# Editing a nanobody against a KTSC domain-containing protein

The target is a KTSC domain-containing protein from Polyangium.

Target sequence: MQNRRSSIGDQGLPTDWVRPCETEAAEDFPPRVSVTSTSLRSVGYNPEAHELDLEFKDGRLYRYSGVPPEVHDELLHAPSLGRYFLANVRGQYPCERLC

Starting nanobody, numbered sequentially along the chain rather than by an antibody scheme: QVQLQESGGGLVQAGGSLRLSCAASGYSIDDLDIGWYRQAPGKEREFVAAIDFNGFPDYADSVKGRFTISRDNAKNTVYLQMNSLKPEDTAVYYCAARPYDDPDDAYWGQGTQVTVSS

Predicted structure:
Amino acid sequence: MQNRRSSIGDQGLPTDWVRPCETEAAEDFPPRVSVTSTSLRSVGYNPEAHELDLEFKDGRLYRYSGVPPEVHDELLHAPSLGRYFLANVRGQYPCERLC
Amino acid sequence: QVQLQESGGGLVQAGGSLRLSCAASGYSIDDLDIGWYRQAPGKEREFVAAIDFNGFPDYADSVKGRFTISRDNAKNTVYLQMNSLKPEDTAVYYCAARPYDDPDDAYWGQGTQVTVSS
């Protein structure tokens, strides 16, 4: 409980900044697999396009381009997916937010 | 522990501009979603704008086209440029942040008053 820095008026307002993907994002996206992680919810990869799709716990979805298959495999098998992301993906590949 | 310090509030005439700053300490803004909420007397706090840890912004419909959120990683600071201000923008503006990987761990500034006179 004691991260009492959470509210002025105790509103869970951070959710206003984050919406889960609610569109037809699945229509042409590669499938994502659920993962066990404190920060990530699911991971998808298009090996032909070298595109890594990362869904975070709050439902935001980002696409990283130019990601080799080795990085995708290493991410999925890392002891901590979140730490692997910070060390090896974040800032290493162009990123766009899909939703 | 994240600390957020707002500045830049004040009194401005309708049609004018102000820039709010939110300086973060104790955490890199690279690892935070940071944004602005506002609360007028007798009203519920409402979302204004945010910039996520990857640098992508979001805006409330009421401020789109008038307000711009940005960040300066070297200064560990987020800015809200407010243009074409209206009396209905009058409120206390609060900076808020959360780690992208722990969204239940939110931090709030103390607020800065913005008053827009007609």

Every structure and every effect on binding described here is a computed prediction, not an experimental measurement.

## 1. Aspartate 52 to arginine and tyrosine 100 to asparagine

In the starting design, our first reference, Asp52 of the binder's CDR2 loop hydrogen-bonds to target Tyr62 and forms a salt bridge with target Arg97. Tyr100, in CDR3, rests against the target's Phe56, Phe85 and Leu86.

The variant ranks far lower, with no reliable binding pose. One edit puts a positive charge near an arginine, and the other takes a ring off a hydrophobic patch. Either could be responsible.

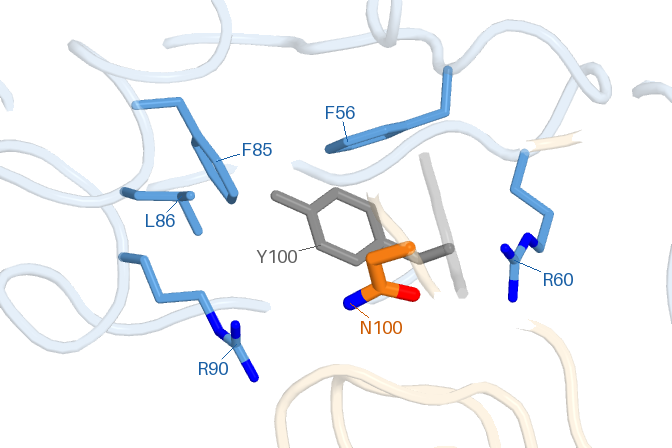
Tyrosine 100 to asparagine, laid onto the reference pose near target Phe56, Phe85 and Leu86, with the old side chain gray, the new one orange and target residues blue. In every panel, a dashed line is a polar contact in that particular model; the discussion ignores those that don't recur across predictions.

## 2. Phenylalanine 56 to alanine

The binder's Phe56, in CDR2, lies across the target's strand residues Tyr62, Cys95, Glu96 and Arg97.

With alanine here, the design ranks far lower and cannot be placed with confidence. A methyl group covers little of the surface that a ring does, so the lost packing is the likely cause.

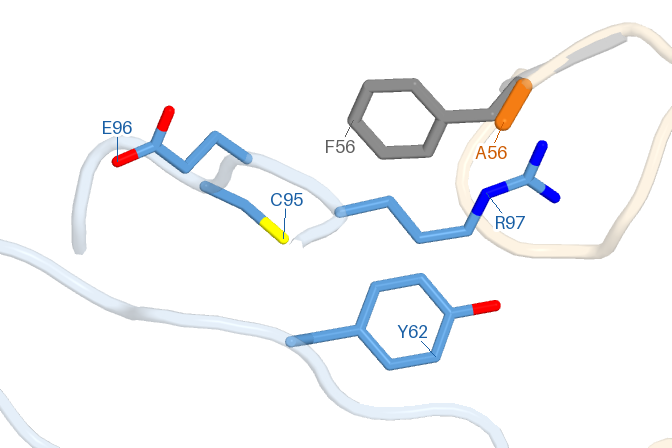
Phenylalanine 56 to alanine, laid onto the reference pose beside target Tyr62, Cys95, Glu96 and Arg97.

## 3. Tyrosine 100 to phenylalanine and alanine 106 to glycine

Both edits fall in CDR3, where Tyr100 contacts target Phe56, Phe85 and Leu86, and Ala106 grazes target Pro14.

The ranking is essentially unchanged, so the reference stays. Phe100 keeps the same partners, suggesting that the tyrosine's hydroxyl is dispensable. Gly106 brushes target Leu13, and the binder's Tyr37 loses its hydrogen bond to that residue's backbone at no evident cost.

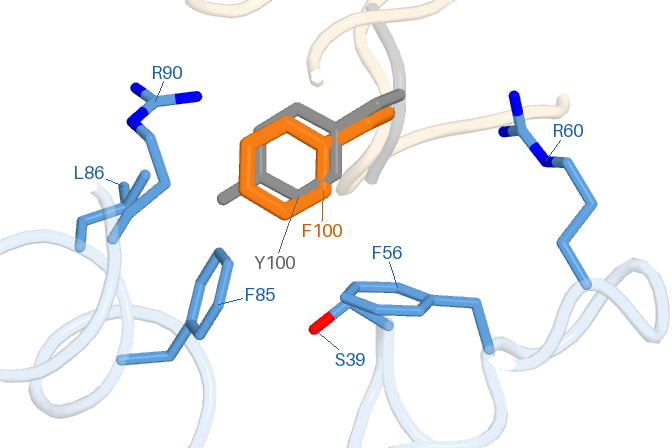
Tyrosine 100 to phenylalanine, with target residues including Phe56, Phe85 and Leu86.

## 4. Alanine 97 to arginine

Ala97, at the base of the binder's CDR3, makes only slight contact with target Trp17.

This variant ranks far lower, and its pose is uncertain. So faint an original contact does not explain the drop. A long, charged side chain may crowd the interface or disturb the shape of the loop.

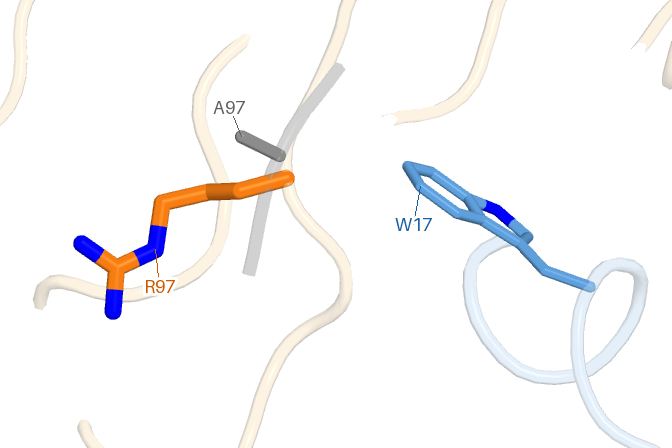
Alanine 97 to arginine, laid onto the reference pose near target Trp17.

## 5. Phenylalanine 56 to glycine

This edit removes the whole side chain that the binder sets against target Tyr62, Cys95, Glu96 and Arg97.

The design ranks far lower, without a dependable pose. Glycine adds backbone flexibility, but alanine fared similarly, so the missing ring is the simpler explanation.

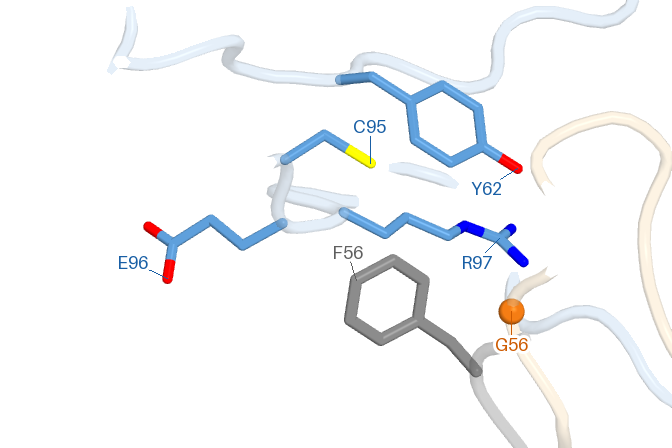
Phenylalanine 56 to glycine, with target Tyr62, Cys95, Glu96 and Arg97.

## 6. Aspartate 30 to asparagine and phenylalanine 53 to tyrosine

The binder's Asp30 (CDR1) and Phe53 (CDR2) both hydrogen-bond through their backbones to target Arg90. The Phe53 ring also nestles among target Phe56, Arg60, Tyr62 and Phe85.

Together these edits rank far lower, and no convincing complex emerges. Removing a negative charge near Arg90 could hurt, as could pushing a hydroxyl into a largely aromatic site. This variant cannot separate the two.

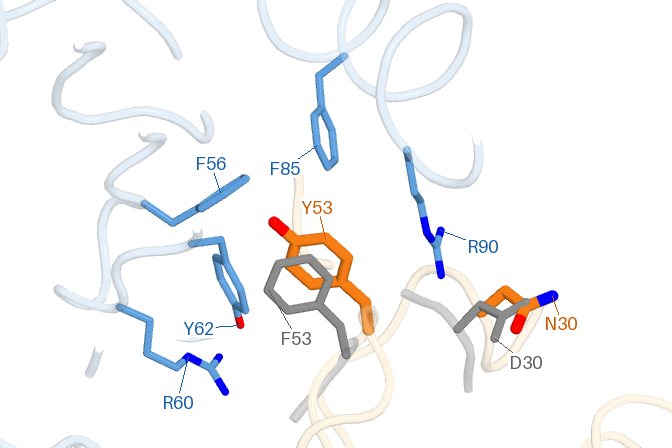
Phenylalanine 53 to tyrosine and aspartate 30 to asparagine, with target Phe56, Arg60, Tyr62, Phe85 and Arg90.

## 7. Alanine 96 to valine

Ala96, in the binder's CDR3, sits against target Trp17, a helix residue also contacted by the binder's Tyr37, Phe47 and Ala50.

The variant ranks level with the reference. Valine still meets Trp17, while the hydrogen bond from binder Tyr37 to target Leu13 again disappears. There seems to be room for a slightly larger nonpolar group, but no reward for it.

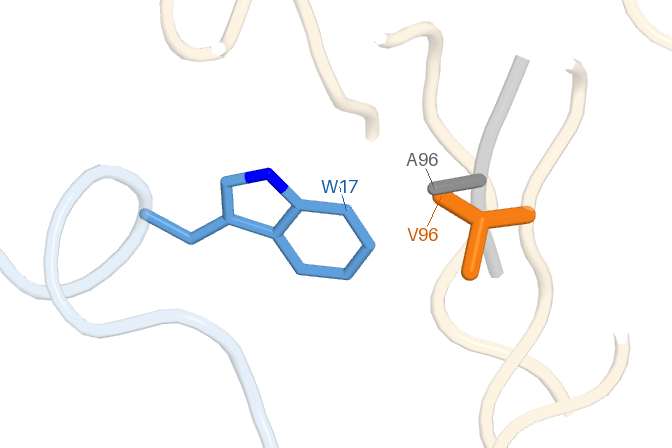
Alanine 96 to valine, beside target Trp17.

## 8. Arginine 98 to tyrosine

The binder's Arg98, in CDR3, contacts target Pro14 and forms a salt bridge with target Asp58, although it also lies near the like charge of target Arg60.

Tyrosine ranks lower. Its ring packs against target Pro14 and Thr15, which apparently does not make up for the lost salt bridge. The Tyr37 hydrogen bond goes too, but variants 3 and 7 tolerated that.

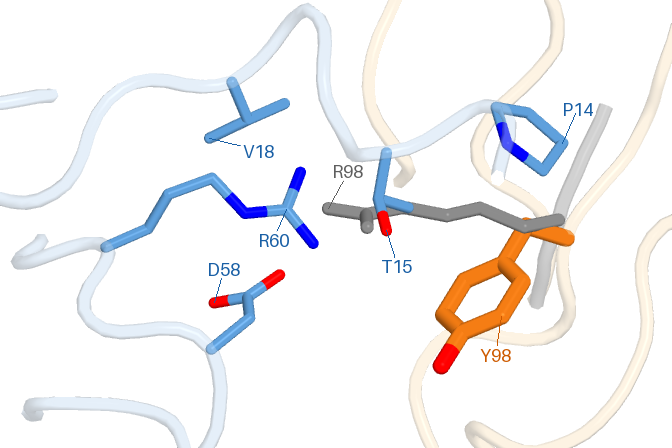
Arginine 98 to tyrosine, with target Pro14, Thr15, Asp58 and Arg60.

## 9. Phenylalanine 56 to lysine and alanine 106 to threonine

The binder's Phe56 covers target Tyr62 and the stretch from Cys95 to Arg97, while Ala106 only skims target Pro14.

The pair ranks lower, and the binder shifts on the target. Lys56 touches only target Cys95, hydrogen-bonding to its backbone, and Thr106 meets target Gly12 and Leu13. The binder's Asp52 and Asp58 both lose their salt bridges to target Arg97. Replacing a ring with a positive charge near that arginine is a plausible cause, though threonine may contribute.

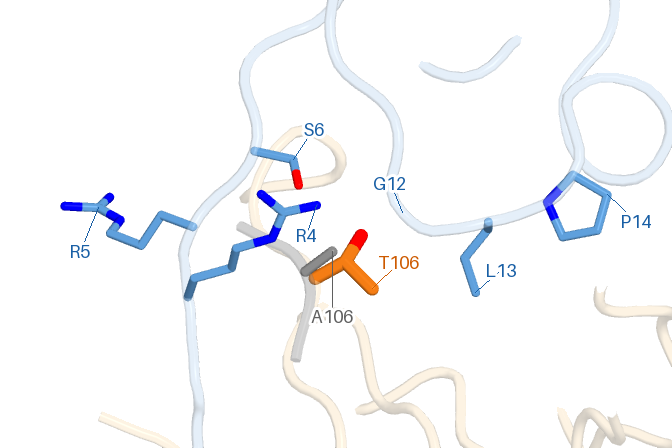
Alanine 106 to threonine, with target residues including Gly12, Leu13 and Pro14.

## 10. Aspartate 33 to asparagine

Asp33, in the binder's CDR1, leans on target Trp17 and forms a salt bridge with target Arg60, but it also sits close to the negative target Asp58.

This variant ranks higher and becomes the reference. Asn33 hydrogen-bonds to target Asp58, so a likely repulsion gives way to a favorable contact with almost no change in size. That seems to outweigh losing both the Arg60 salt bridge and the one between binder Arg98 and target Asp58. Nearby, the binder's own Asp58 gains contact with target Trp17.

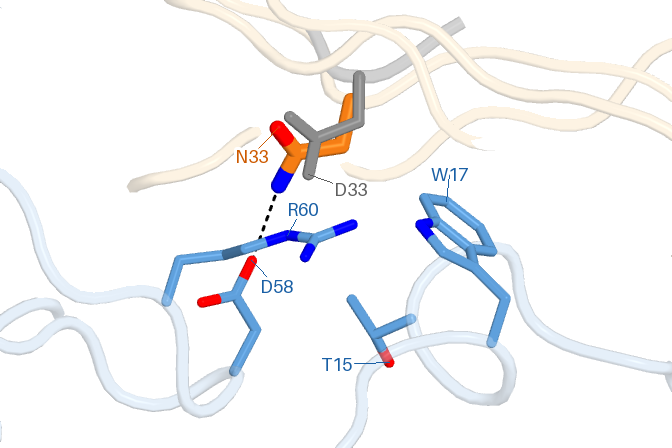
Aspartate 33 to asparagine, with target Thr15, Trp17, Asp58 and Arg60.

## 11. Aspartate 52 to glutamine

In the reference, which now carries Asn33, the binder's Asp52 still hydrogen-bonds to target Tyr62 and pairs with target Arg97.

Glutamine ranks far lower and leaves the pose unresolved. It is longer and neutral, so it cannot form the salt bridge and may misplace the hydrogen bond. A short acid appears important here, consistent with variant 1.

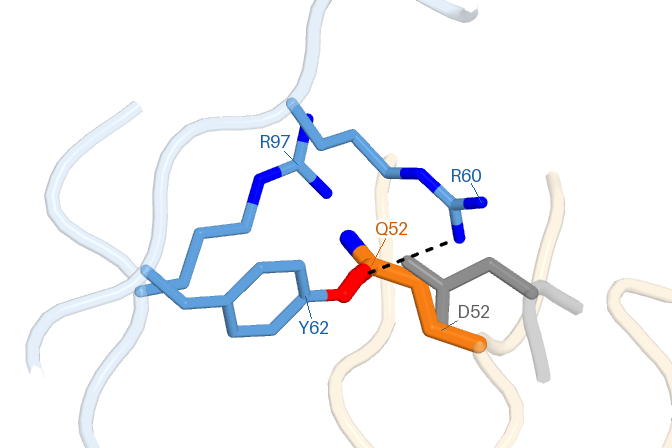
Aspartate 52 to glutamine, with target Arg60, Tyr62 and Arg97.

## 12. Aspartate 101 to asparagine

The binder's Asp101, in CDR3, lightly brushes the target's loop residues Thr38 and Ser39.

The ranking holds steady, and the edit is not kept. Asn101 makes the same faint contacts, and binder Tyr107 picks up target Arg4. Unlike at position 33, there is no apparent charge conflict for the amide to relieve.

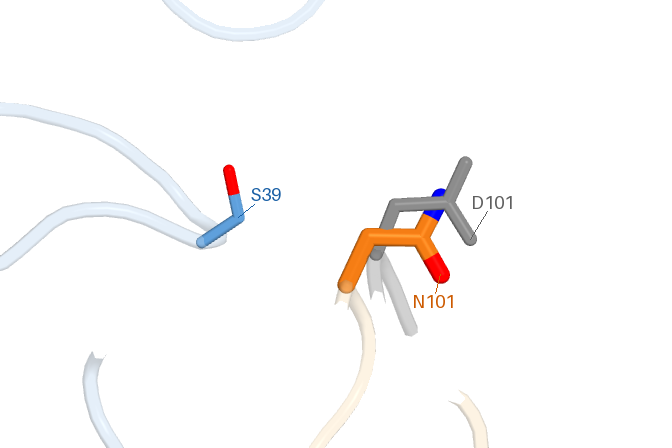
Aspartate 101 to asparagine, near target Ser39.

## 13. Tyrosine 100 to tryptophan

In the current reference, the binder's Tyr100 rests on target Phe56 and Phe85.

Tryptophan ranks higher and is carried forward alongside Asn33. It keeps those partners and also reaches target Ser39, Gly82 and Leu86. The larger ring system probably covers this mostly hydrophobic patch more fully than tyrosine or phenylalanine can.

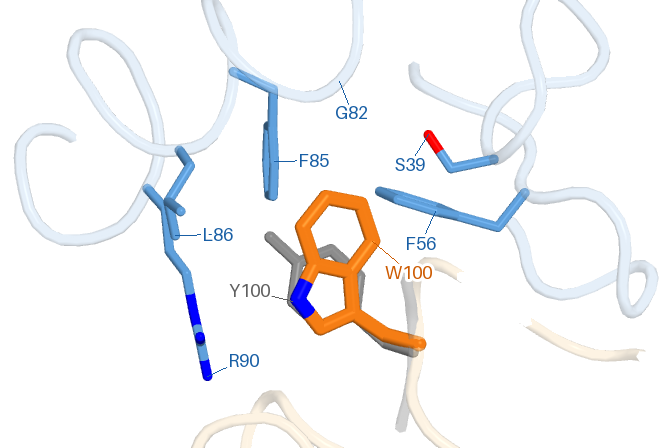
Tyrosine 100 to tryptophan, with target Ser39, Phe56, Gly82, Phe85 and Leu86.

## 14. Aspartate 101 to isoleucine

Next to the new Trp100, the binder's Asp101 remains in marginal contact with target Thr38 and Ser39.

Isoleucine ranks about the same, leaving the reference as it is. It makes no closer contact than aspartate, presumably because this position lies at the rim, with little surface to bury.

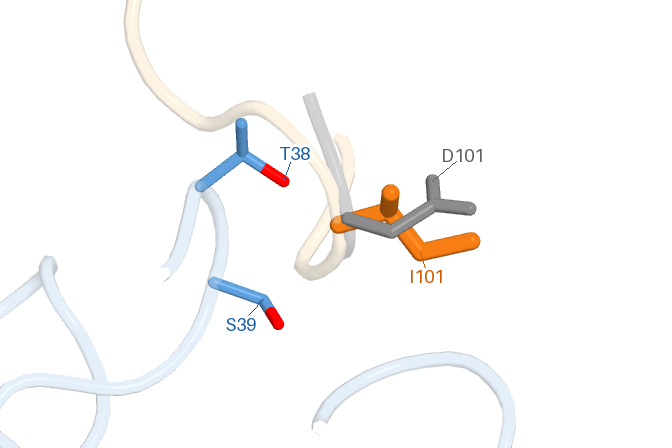
Aspartate 101 to isoleucine, near target Thr38 and Ser39.

## 15. Aspartate 31 to leucine and asparagine 54 to glutamate

The binder's Asp31, in CDR1, forms a salt bridge with target Arg90. Asn54, in CDR2, contacts target Tyr62 and Cys95 and hydrogen-bonds to target Tyr64.

The variant ranks higher, and both edits join the reference. Leu31 only grazes target Leu86 and Arg90. Glu54 keeps the asparagine's contacts, adds packing on Tyr64 and forms a salt bridge with Arg90, as binder Asp30 now does too. Better placement of negative charge around Arg90 may explain the gain, even with binder Arg71 now nearby, but neither edit can be credited alone.

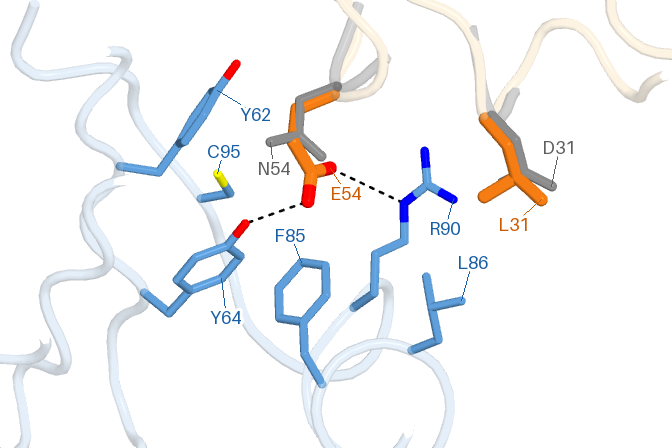
Asparagine 54 to glutamate and aspartate 31 to leucine, with target Tyr62, Tyr64, Leu86, Arg90 and Cys95.

## 16. Phenylalanine 53 to tyrosine

The binder's Phe53 now packs among target Phe56, Tyr62 and Phe85, with its backbone hydrogen-bonded to target Arg90.

Tyrosine ranks lower. It keeps the backbone bond and gains a hydrogen bond to target Asp58, but loses contact with Phe85. The new polar contact probably does not repay the lost aromatic packing. This edit may therefore have contributed to the drop in variant 6, although the reference has since changed.

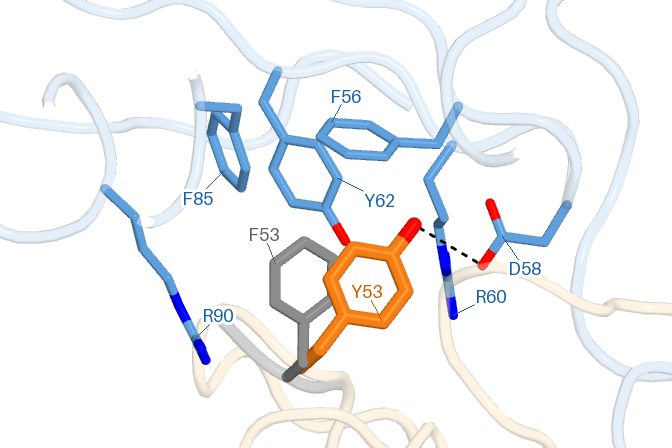
Phenylalanine 53 to tyrosine, with target Phe56, Asp58, Tyr62, Phe85 and Arg90.

## 17. Aspartate 101 to asparagine

Since variant 15, the binder's Asp101 has sat more closely against target Ser39.

The variant ranks alongside the reference and is not adopted. Asparagine preserves the Ser39 contact, which suggests that it does not depend on charge.

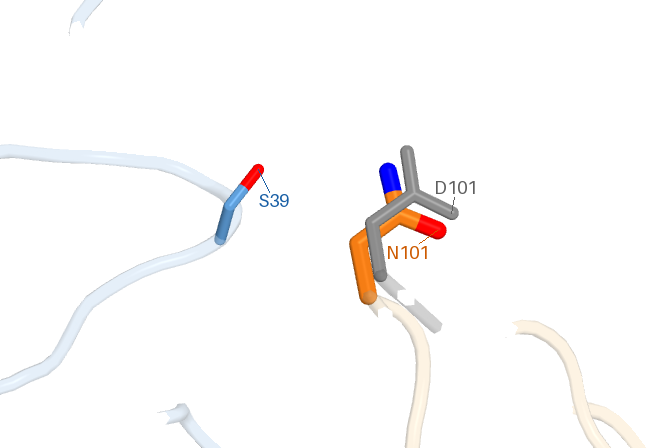
Aspartate 101 to asparagine, beside target Ser39.

## 18. Isoleucine 34 to threonine

Ile34, in the binder's CDR1, has no consistent contact with the target.

The ranking barely moves, and isoleucine stays. Threonine does not engage the target either. This side chain usually points into a nanobody's core, so any effect would more likely be on folding stability.

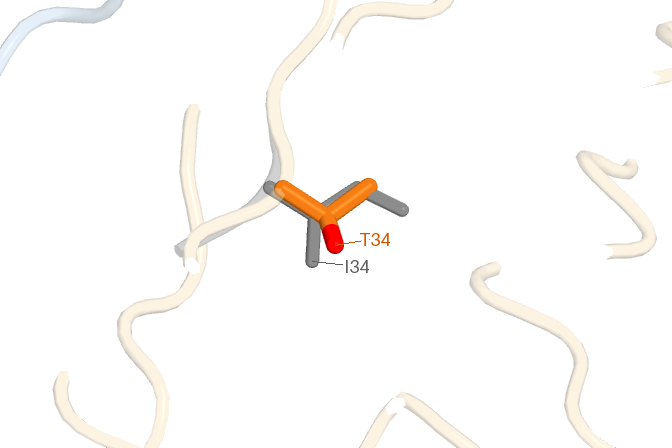
Isoleucine 34 to threonine, with no target residue close enough to be drawn.

## The resulting design

The best design is variant 15, which carries Leu31, Asn33, Glu54 and Trp100. It ranks far higher than the starting nanobody, and its interface is predicted with confidence.

Final sequence: QVQLQESGGGLVQAGGSLRLSCAASGYSIDLLNIGWYRQAPGKEREFVAAIDFEGFPDYADSVKGRFTISRDNAKNTVYLQMNSLKPEDTAVYYCAARPWDDPDDAYWGQGTQVTVSS

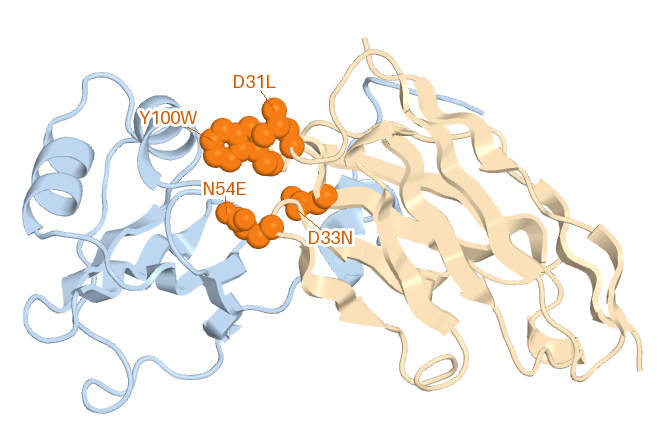
The whole final complex, with the target pale blue, the binder pale orange and the side chains that differ from the start as orange spheres.

## What this target wants from a binder

The predictions favor aromatic side chains at three binder positions. Phenylalanine 56 covers the target's strands at Tyr62 and Cys95 to Arg97, phenylalanine 53 fits among target Phe56, Tyr62 and Phe85, and tryptophan 100 spreads over target Phe56, Gly82, Phe85 and Leu86. The binder's Tyr37, Phe47 and Ala50 also surround target Trp17, though they were never varied.

Acids are favored where they face the target's arginines. The binder's Asp52 pairs with target Arg60 and Arg97, its Asp58 with Arg97, and its Asp30 and Glu54 with Arg90, although Glu54 was tested only with Leu31. At position 33, near target Asp58, neutral asparagine does better than aspartate. Arginine is preferred to tyrosine at 98, though it keeps only its packing role in the final model.

The predictions argue against shrinking Phe56, adding a hydroxyl to Phe53, replacing the acid at 52 or putting arginine at 97. Binder positions 34, 96 and 101 tolerate the edits tried, but offer no predicted gain in binding.